Scientist: The target is a heme-binding protein from Acinetobacter, or possibly one domain of it, with this sequence: MKNIKDFIEKIEEIAVIQDVGLCVSLLDDKGEQIFFIKIGPAIPLSTEFSQLKAKTSYLFQADNHEVYASIKGLGQVALFDQNYCFIDGGKVVANPSGKKQYLGVSSTAPLKDKEIAEQLGQLLVRKV

The starting design is a 64-residue minibinder: MELGPLESIEELLEVIPTLKYPAEIDVTFTNGMRLSVRNESPIKLDPVVRQQLEDAIEEAKALQ

Folding the sequences together gives this model.
Amino acid sequence: MKNIKDFIEKIEEIAVIQDVGLCVSLLDDKGEQIFFIKIGPAIPLSTEFSQLKAKTSYLFQADNHEVYASIKGLGQVALFDQNYCFIDGGKVVANPSGKKQYLGVSSTAPLKDKEIAEQLGQLLVRKV
Amino acid sequence: MELGPLESIEELLEVIPTLKYPAEIDVTFTNGMRLSVRNESPIKLDPVVRQQLEDAIEEAKALQ
């Protein structure tokens, strides 16, 4: 069933272990935000980027690093603007019911965002 | 796990007092309502406001 408590507890665990401030955004299959958390010493930029990363993953139907490679490979660099965030940490997730969701992770240590998104995404795809 | 819009605030109210870090949490309910809460001040929903929120969520379920 819905298990928002376990998800929040995992997010705090990660923030503590990684010693970061952390923002996590989750969108439903229509691209509408259903969950957001800002925890620890997060900064305002991480709020914005977690949401933009999730939205970018939704709009392009792919993980953000794949979106970045696709845009660059097609020479469509005009799409690199402030309306999107192609920094790693945005992820497409198929939940246990088979619907897609879109996760955006931004922390005070951006190089960790991809791994954090992978960890949280794995929880979202697991059957309970 | 499967996360979606909440049918109740109960799990949220259970977890927030246990968090060690300051947090701001935004959730969406099945009727489309949104709630933002912070753990630096324990959630102290006025009992009337809490009941109104729960009634609105249940009313939306009844219309599905």
């Amino acid at each position: 069933m819905k298990n928002i408590k376990d998800f929040i507890e995992k997010i705090e665990e990660i923030a503590v272990i990684q010693d970061v401030g952390l923002c996590v955004s989750l969108l439903d299959d229509k691209g509408e935000q259903i969950f957001f958390i800002k925890i620890g010493p997060a900064i305002p930029l991480s709020t914005e980027f977690s949401q933009l990363k999730a939205k970018t993953s939704y709009l392009f139907q792919a993980d953000n690093h794949e979106v970045y490679a696709s845009i660059k490979g097609l020479g469509q660099v005009a799409l690199f603007d402030q309306n999107y965030c192609f920094i790693d940490g945005g992820k497409v997730v198929a939940n246990p019911s088979g619907k897609k969701q879109y996760l955006g992770v931004s922390s005070t240590a951006p190089l960790k965002d991809k791994e954090i998104a992978e960890q949280l995404g794995q929880l979202l795809v697991r059957k309970v | 796990m499967e996360l979606g819009p909440l049918e109740s605030i109960e799990e949220l109210l259970e977890v927030i007092p246990t968090l060690k870090y300051p947090a701001e949490i935004d959730v969406t309910f099945t009727n489309g309502m949104r709630l933002s809460v912070r753990n630096e001040s324990p959630i102290k929903l006025d009992p009337v406001v809490r009941q109104q929120l729960e009634d609105a969520i249940e009313e939306a379920k009844a219309l599905q």

How does it sit?

Colleague: Every structure and outcome here comes from a computer model, with nothing measured in the lab. The binder's first strand pairs with a target strand, its Glu24, Asp26 and Thr28 forming backbone hydrogen bonds to the target's Lys38, Phe36 and Ile34. Its first helix lies against a target helix, with binder Glu11 at target Ile4 and Lys5, and binder Val15 on target Lys5, Ile8 and Glu9. The loop between these binder elements carries Leu19 and Tyr21 to the surface around target Glu12. At the N-terminus, binder Met1 and Leu3 reach target Phe7 and Leu124.

Scientist: Taking the best design so far as the parent each time, what happens with leucine 19 to phenylalanine plus glutamate 24 to proline?

Colleague: Predicted affinity falls sharply, and the model cannot place the variant reliably. In the parent, Leu19 rests on target Ile8 and Glu12, while Glu24 pairs with target Lys38. Proline lacks a backbone amide hydrogen and fits strands poorly, so it is the likelier culprit, though the changes come together.

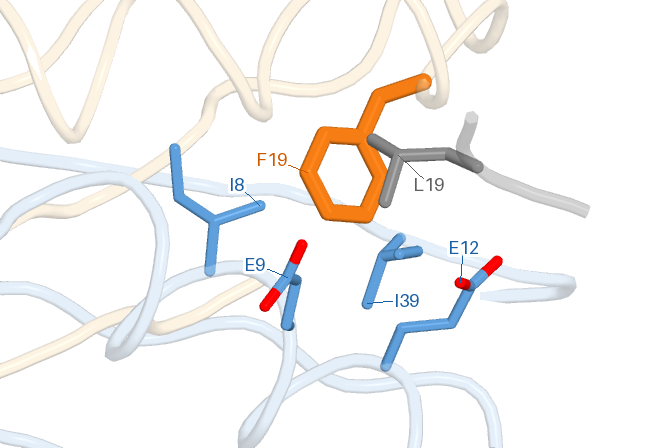
Leucine 19 to phenylalanine, laid onto the parent's pose near target Ile8, Glu12 and Ile39, with the old side chain gray, the new one orange and target residues blue. Only one of the repeated predictions is pictured each time, with dashes for its possible hydrogen bonds; the text goes by what most predictions agree on, which may be fewer bonds.

Scientist: What about glutamate 2 to lysine?

Colleague: Predicted affinity holds steady. Binder Glu2 touches target Pro96 and hydrogen-bonds to Ser97, whereas the lysine makes a backbone hydrogen bond to target Asn3. Reversing the charge has so little effect that the original contacts seem dispensable.

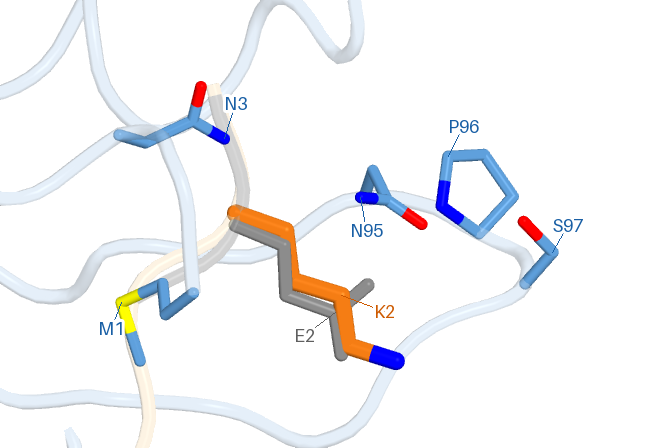
Glutamate 2 to lysine, with target Asn3, Pro96 and Ser97.

Scientist: And alanine 23 to glycine with valine 27 to arginine?

Colleague: That variant comes out far behind in the prediction, with no dependable pose. Both positions lie in the binder's pairing strand, where Ala23 meets target Ile39 and Val27 grazes target Ile4, Ile34 and Phe35. Glycine could loosen the strand, and arginine brings a bulky charge to a greasy patch. Either might be responsible.

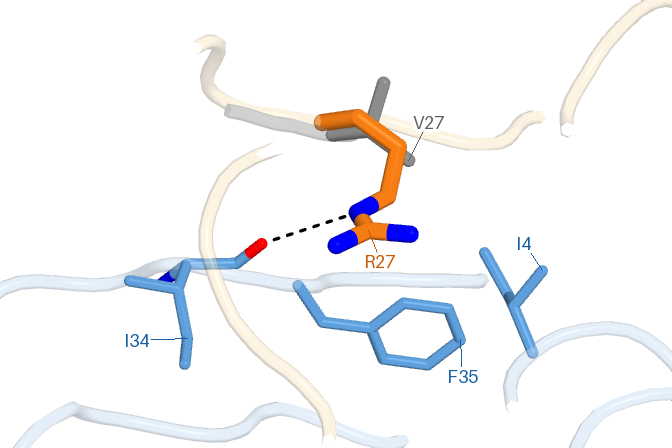
Valine 27 to arginine, with target Ile4, Ile34 and Phe35.

Scientist: How does leucine 3 to valine fare alongside glutamate 7 to leucine?

Colleague: The pair is predicted to diminish binding. Binder Leu3 nestles among target Ile4, Phe7, Leu26 and Leu124, but valine only brushes target Ile34, and binder Met1 loses its backbone bond to target Leu123. Valine may be too short here. Position 7 has no lasting target contact either way, yet an effect on the binder's helix remains possible.

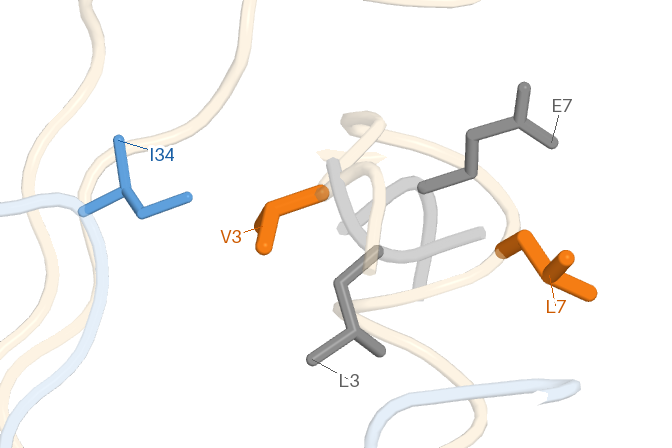
Leucine 3 to valine and glutamate 7 to leucine near target Ile34, with the old binder laid onto the new pose.

Scientist: Does arginine 34 to serine matter?

Colleague: It comes out about level in the prediction. From the binder's second strand, the arginine only skims target Glu32 and Gln33, and serine makes no consistent contact. Having an opposite charge nearby apparently adds little.

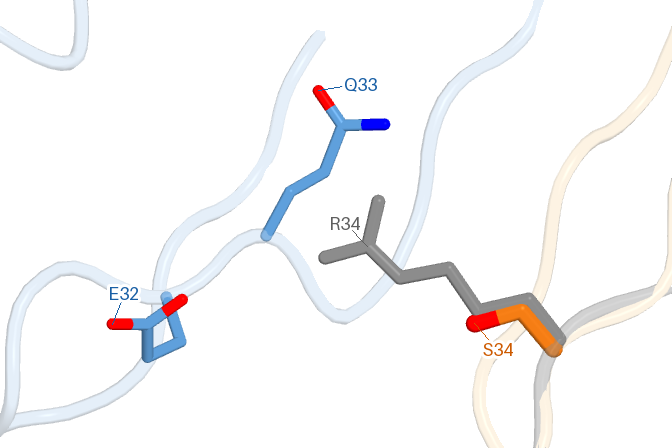
Arginine 34 to serine, with target Glu32 and Gln33.

Scientist: What does glutamate 14 to alanine do?

Colleague: It leaves predicted binding essentially unchanged. In the binder's first helix, Glu14 is only just in touch with target Lys5, and alanine settles against that lysine. This position doesn't seem to need its negative charge.

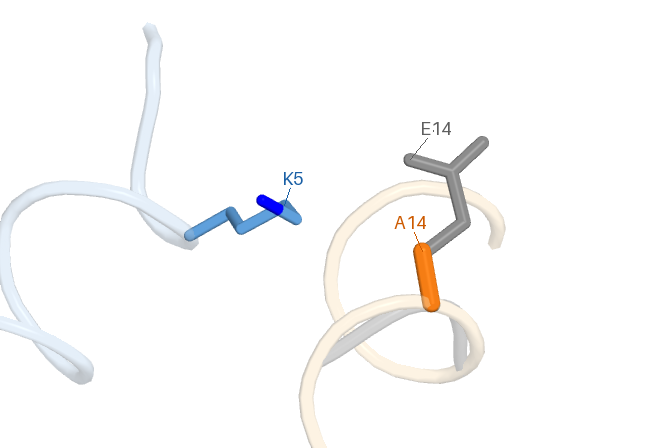
Glutamate 14 to alanine, with target Lys5.

Scientist: Suppose we combine glutamate 2 to aspartate and glutamate 11 to aspartate.

Colleague: Predicted affinity hardly moves. Binder Asp2 trades target Pro96 and Ser97 for a backbone bond to Asn3. The shorter Asp11 gives up hydrogen bonds to the backbone of target Ile4 and Lys5, and rests on target Lys2 and Ile4. Meanwhile, binder Glu14 forms a salt bridge with target Lys5, which may offset the loss.

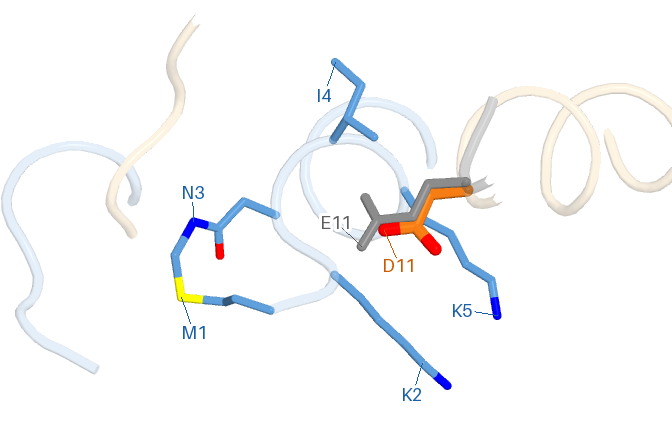
Glutamate 11 to aspartate, with target Lys2, Ile4 and Lys5.

Scientist: And leucine 6 to isoleucine?

Colleague: The prediction puts it roughly even with the parent. This residue in the binder's first helix moves from target Ile4 to target Met1, and the salt bridge between binder Glu14 and target Lys5 appears again. One hydrophobic contact seems to substitute for another.

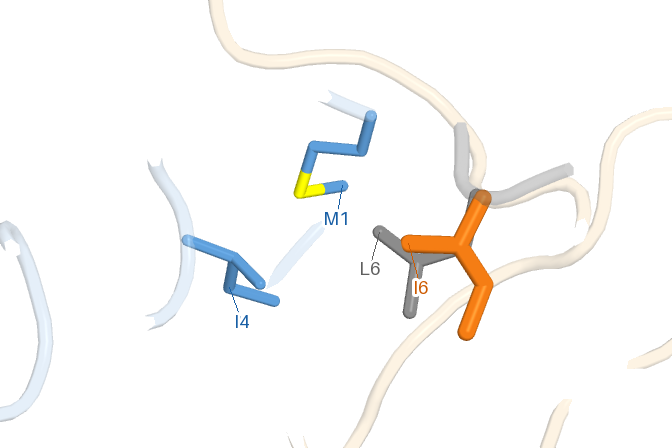
Leucine 6 to isoleucine, with target Met1 and Ile4.

Scientist: What comes of leucine 12 to arginine with threonine 28 to valine?

Colleague: Together they are predicted to diminish binding greatly. Binder Leu12 lightly touches target Ile8, while the arginine lies against target Ile4, a poor partner for a charge. Val28 keeps the backbone pairing with target Ile34 but has no hydroxyl to bond to the backbone of target Gln33. Binder Met1 also shifts. I suspect the arginine, but neither change is isolated.

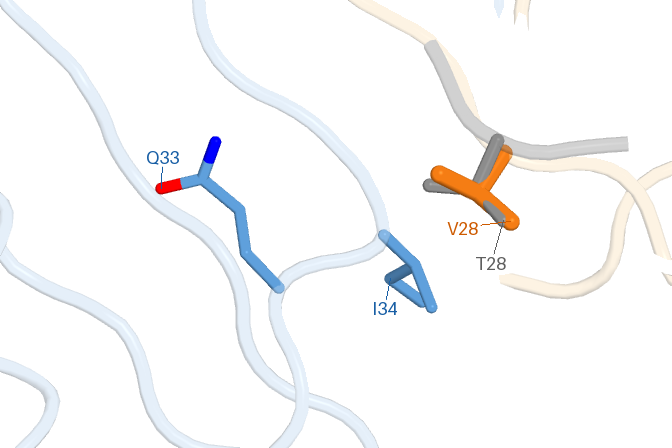
Threonine 28 to valine, with target Gln33 and Ile34.

Scientist: How about leucine 19 to asparagine and proline 22 to glutamine?

Colleague: Predicted affinity falls steeply, and no trustworthy pose emerges. Asparagine removes the hydrocarbon side chain that covers target Ile8 in the parent. Binder Pro22 has a backbone bond to target Gly40, and its ring may hold the loop in shape. Either loss could unsettle this region.

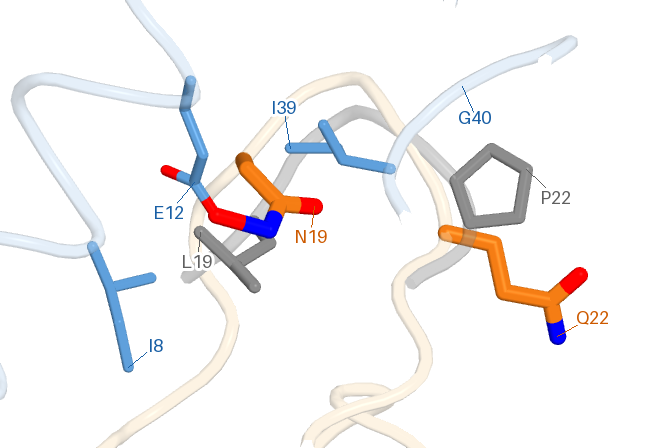
Proline 22 to glutamine and leucine 19 to asparagine, with target Ile8, Glu12, Ile39 and Gly40.

Scientist: What if glutamate 2 to tyrosine accompanies leucine 19 to phenylalanine?

Colleague: The variant ends up about even in the prediction. Binder Tyr2 lies against target Asn95, Lys99 and Gln101. Phe19 keeps target Ile8 and Glu12 and adds Ile39, while binder Met1 loses several contacts. Since phenylalanine can be accommodated at 19, Pro24 looks more likely to have caused the earlier drop.

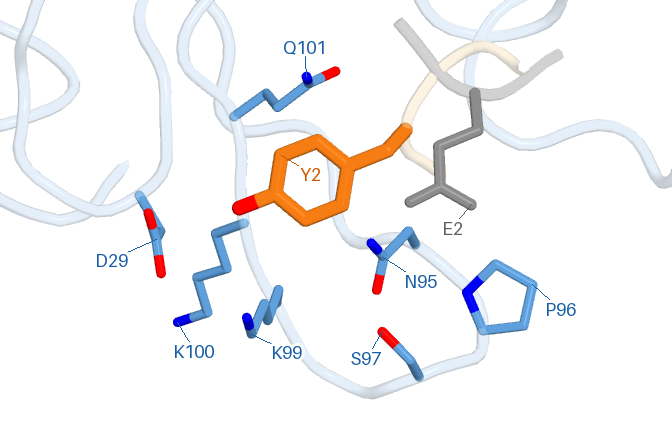
Glutamate 2 to tyrosine, with target Asn95, Pro96, Ser97, Lys99 and Gln101.

Scientist: And aspartate 26 to lysine with lysine 44 to glutamine?

Colleague: Predicted affinity rises, and the variant becomes the parent, carrying both changes forward. Binder Lys26 pairs with target Phe36 and lies against it, just as the aspartate does. Loop position 44 stays clear of the target in both designs. Lysine's longer chain may suit the aromatic ring, but the contacts don't explain the gain or show which change supplies it.

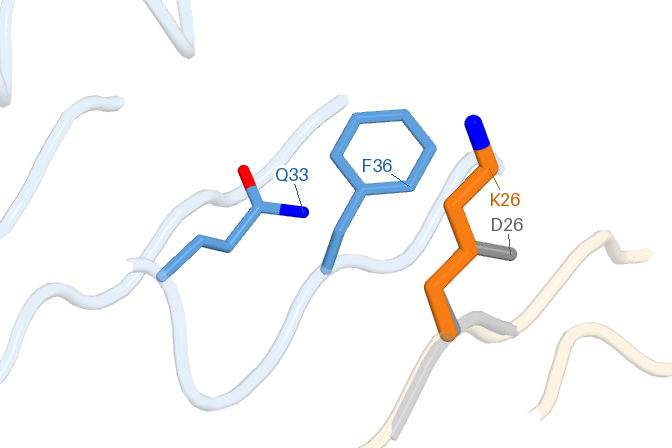
Aspartate 26 to lysine, with target Gln33 and Phe36.

Scientist: Where does leucine 3 to phenylalanine plus alanine 23 to serine land?

Colleague: It comes out far behind the new parent in the prediction. Binder Phe3 still reaches target Phe7, Leu26 and Leu124, exchanging Asn3 and Ile4 for Met1 and Phe35. Ser23 stays on target Ile39, while binder Ile25 loses target Ile8. The ring may be too bulky, or serine's hydroxyl may be unwelcome beside isoleucine.

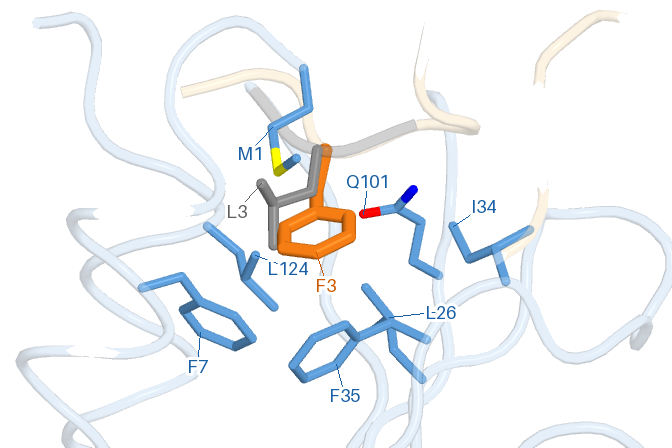
Leucine 3 to phenylalanine, with target Phe7, Leu26, Phe35 and Leu124.

Scientist: What is the effect of isoleucine 57 to tyrosine?

Colleague: It is predicted to boost binding substantially, and the parent now includes it. Neither residue, in the binder's second helix, makes sustained contact with the target. Elsewhere, binder Leu19 gains target Ile39 and Tyr21 gains target Pro41, while binder Ile25 and Thr28 lose their packing against target Ile8 and Ile34. The tyrosine may adjust the binder's own fold, though the contacts leave the cause open.

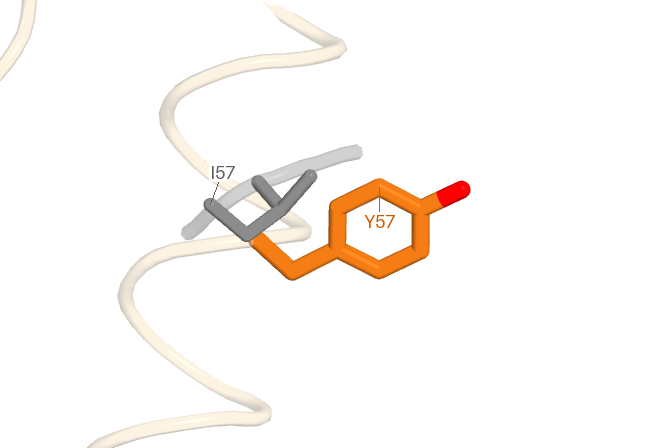
Isoleucine 57 to tyrosine, with no target residue close enough to be drawn.

Scientist: What about tyrosine 21 to histidine with glutamate 24 to aspartate?

Colleague: Predicted affinity falls a long way. Binder Tyr21 spreads over target Ala15, Val16, Ile39, Gly40 and Pro41. Histidine retains only Ile39 from that patch, although it gains a hydrogen bond to target Glu12. Asp24 preserves the pairing with target Lys38, and binder Glu11 loses contacts. The smaller ring seems the likelier cause, but aspartate is also a weaker strand former.

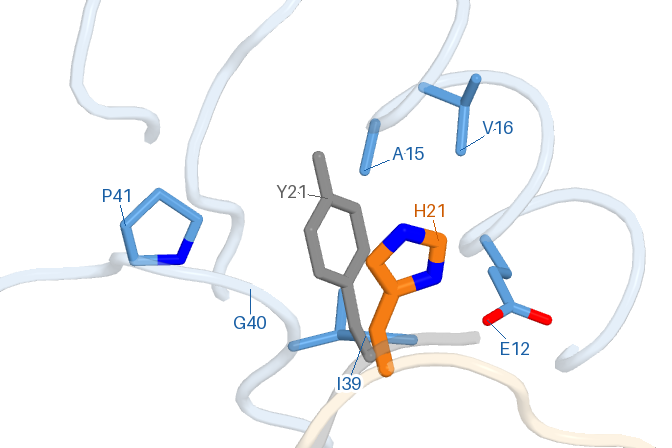
Tyrosine 21 to histidine, with target Glu12, Ala15, Val16, Ile39 and Pro41.

Scientist: And isoleucine 25 to leucine?

Colleague: That is predicted to diminish binding severely. Binder Ile25 sits on target Ile37, and leucine adds target Ile8 and Phe35. However, binder Glu11 loses its hold on target Asn3 and Lys5, and Leu19 leaves target Ile39. Isoleucine branches next to the backbone, which favors strands, and leucine's shape may nudge the binder out of position despite touching more of the target.

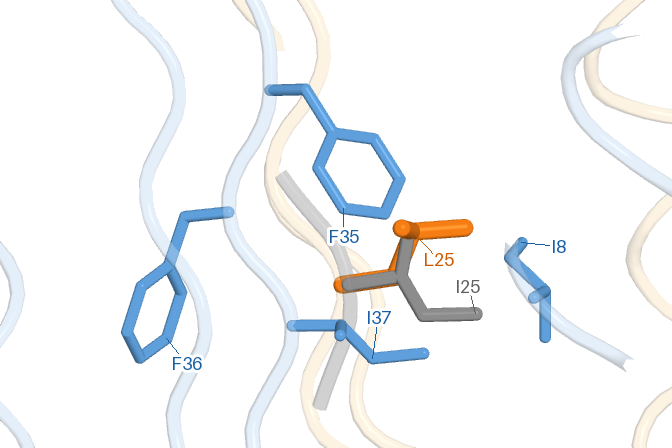
Isoleucine 25 to leucine, with target Ile8, Phe35 and Ile37.

Scientist: How does tyrosine 21 to arginine do?

Colleague: In the prediction it comes out far behind. Binder Arg21 keeps the backbone bond to target Glu12 and touches Gly40, but loses Ala15, Val16, Ile39 and Pro41. This change is made alone, so it supports what histidine suggests: the patch seems to want a broad, largely nonpolar ring.

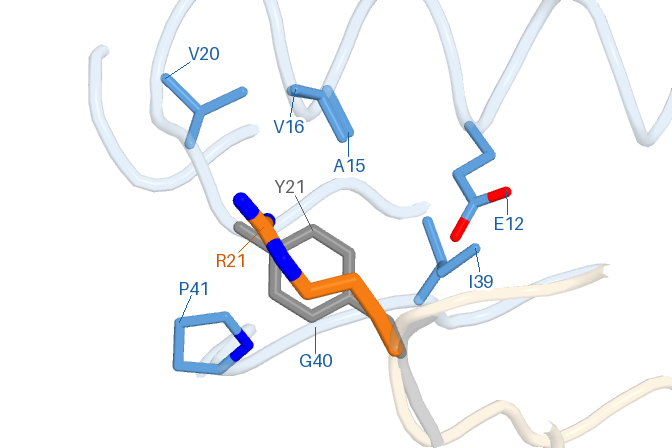
Tyrosine 21 to arginine, with target Glu12, Ala15, Val16, Ile39, Gly40 and Pro41.

Scientist: What happens with leucine 3 to isoleucine and glutamate 10 to leucine?

Colleague: The variant comes out ahead in the prediction, and both changes pass into the parent. Binder Ile3 sits on target Ile4 and Ile34. Binder Met1 leaves target Leu123 and takes over Leu3's contact with target Leu26 and its backbone bond to Gln101. Helix position 10 has no persistent target contact before or after. The rearranged N-terminus may fit better, or Leu10 may steady the helix.

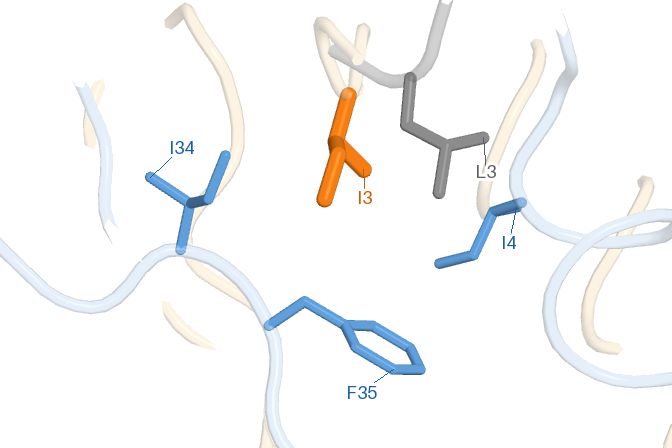
Leucine 3 to isoleucine, with target Ile4, Ile34 and Phe35 and the old binder laid onto the new pose.

Scientist: And threonine 28 to methionine?

Colleague: Predicted affinity is little changed, so the threonine stays. Binder Met28 keeps the backbone pairing with target Ile34 and leans on that residue, but loses the hydrogen bond to target Gln33. That bond looks replaceable, which adds suspicion to Arg12 in the earlier pair.

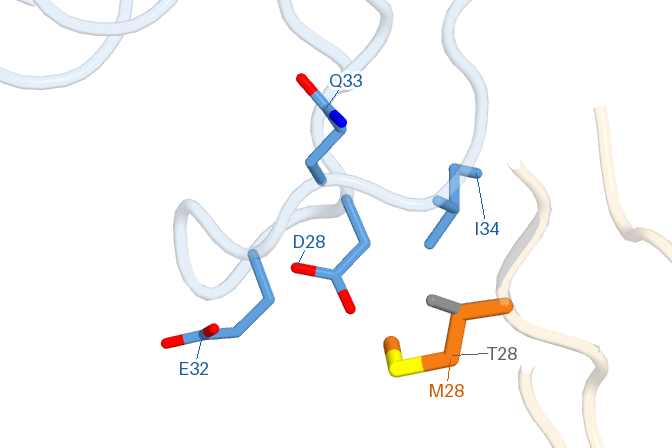
Threonine 28 to methionine, with target Glu32, Gln33 and Ile34.

Scientist: Which design is best overall?

Colleague: The one combining leucine 3 to isoleucine, glutamate 10 to leucine, aspartate 26 to lysine, lysine 44 to glutamine and isoleucine 57 to tyrosine. It comes out far ahead of the start in the prediction, with a confidently modelled interface: MEIGPLESILELLEVIPTLKYPAEIKVTFTNGMRLSVRNESPIQLDPVVRQQLEDAYEEAKALQ

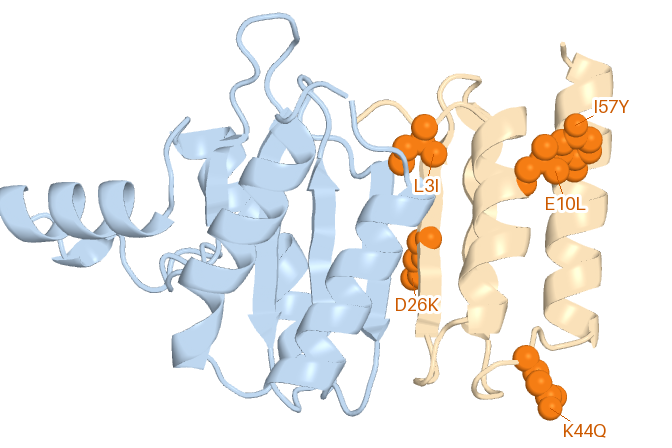
The final complex, with the target pale blue, the binder pale orange and side chains that differ from the start as orange spheres.

Scientist: So what does this target want from a binder?

Colleague: The predictions favor an intact binder strand, with positions 24, 26 and 28 paired to target Lys38, Phe36 and Ile34, and isoleucine at 25 against target Ile37. In the binder's loop, they favor tyrosine at 21 over the patch around target Val16 and Ile39, and a hydrophobic residue at 19 beside target Ile8. The best design also sets its Glu11 and Val15 against the target helix, with its Met1 and Ile3 covering the hydrophobic surface around target Phe7 and Ile4. Binder positions 2, 6, 14, 28 and 34 tolerate the alternatives tried on their own, and Tyr57 helps without touching the target.

The clearest things to avoid in the binder are leucine at 25 and arginine at 21. Paired changes also argue, less certainly, against proline or glycine in the strand, arginine at 12 or 27, histidine at 21, valine or phenylalanine at 3, and polar replacements at 19, 22 or 23.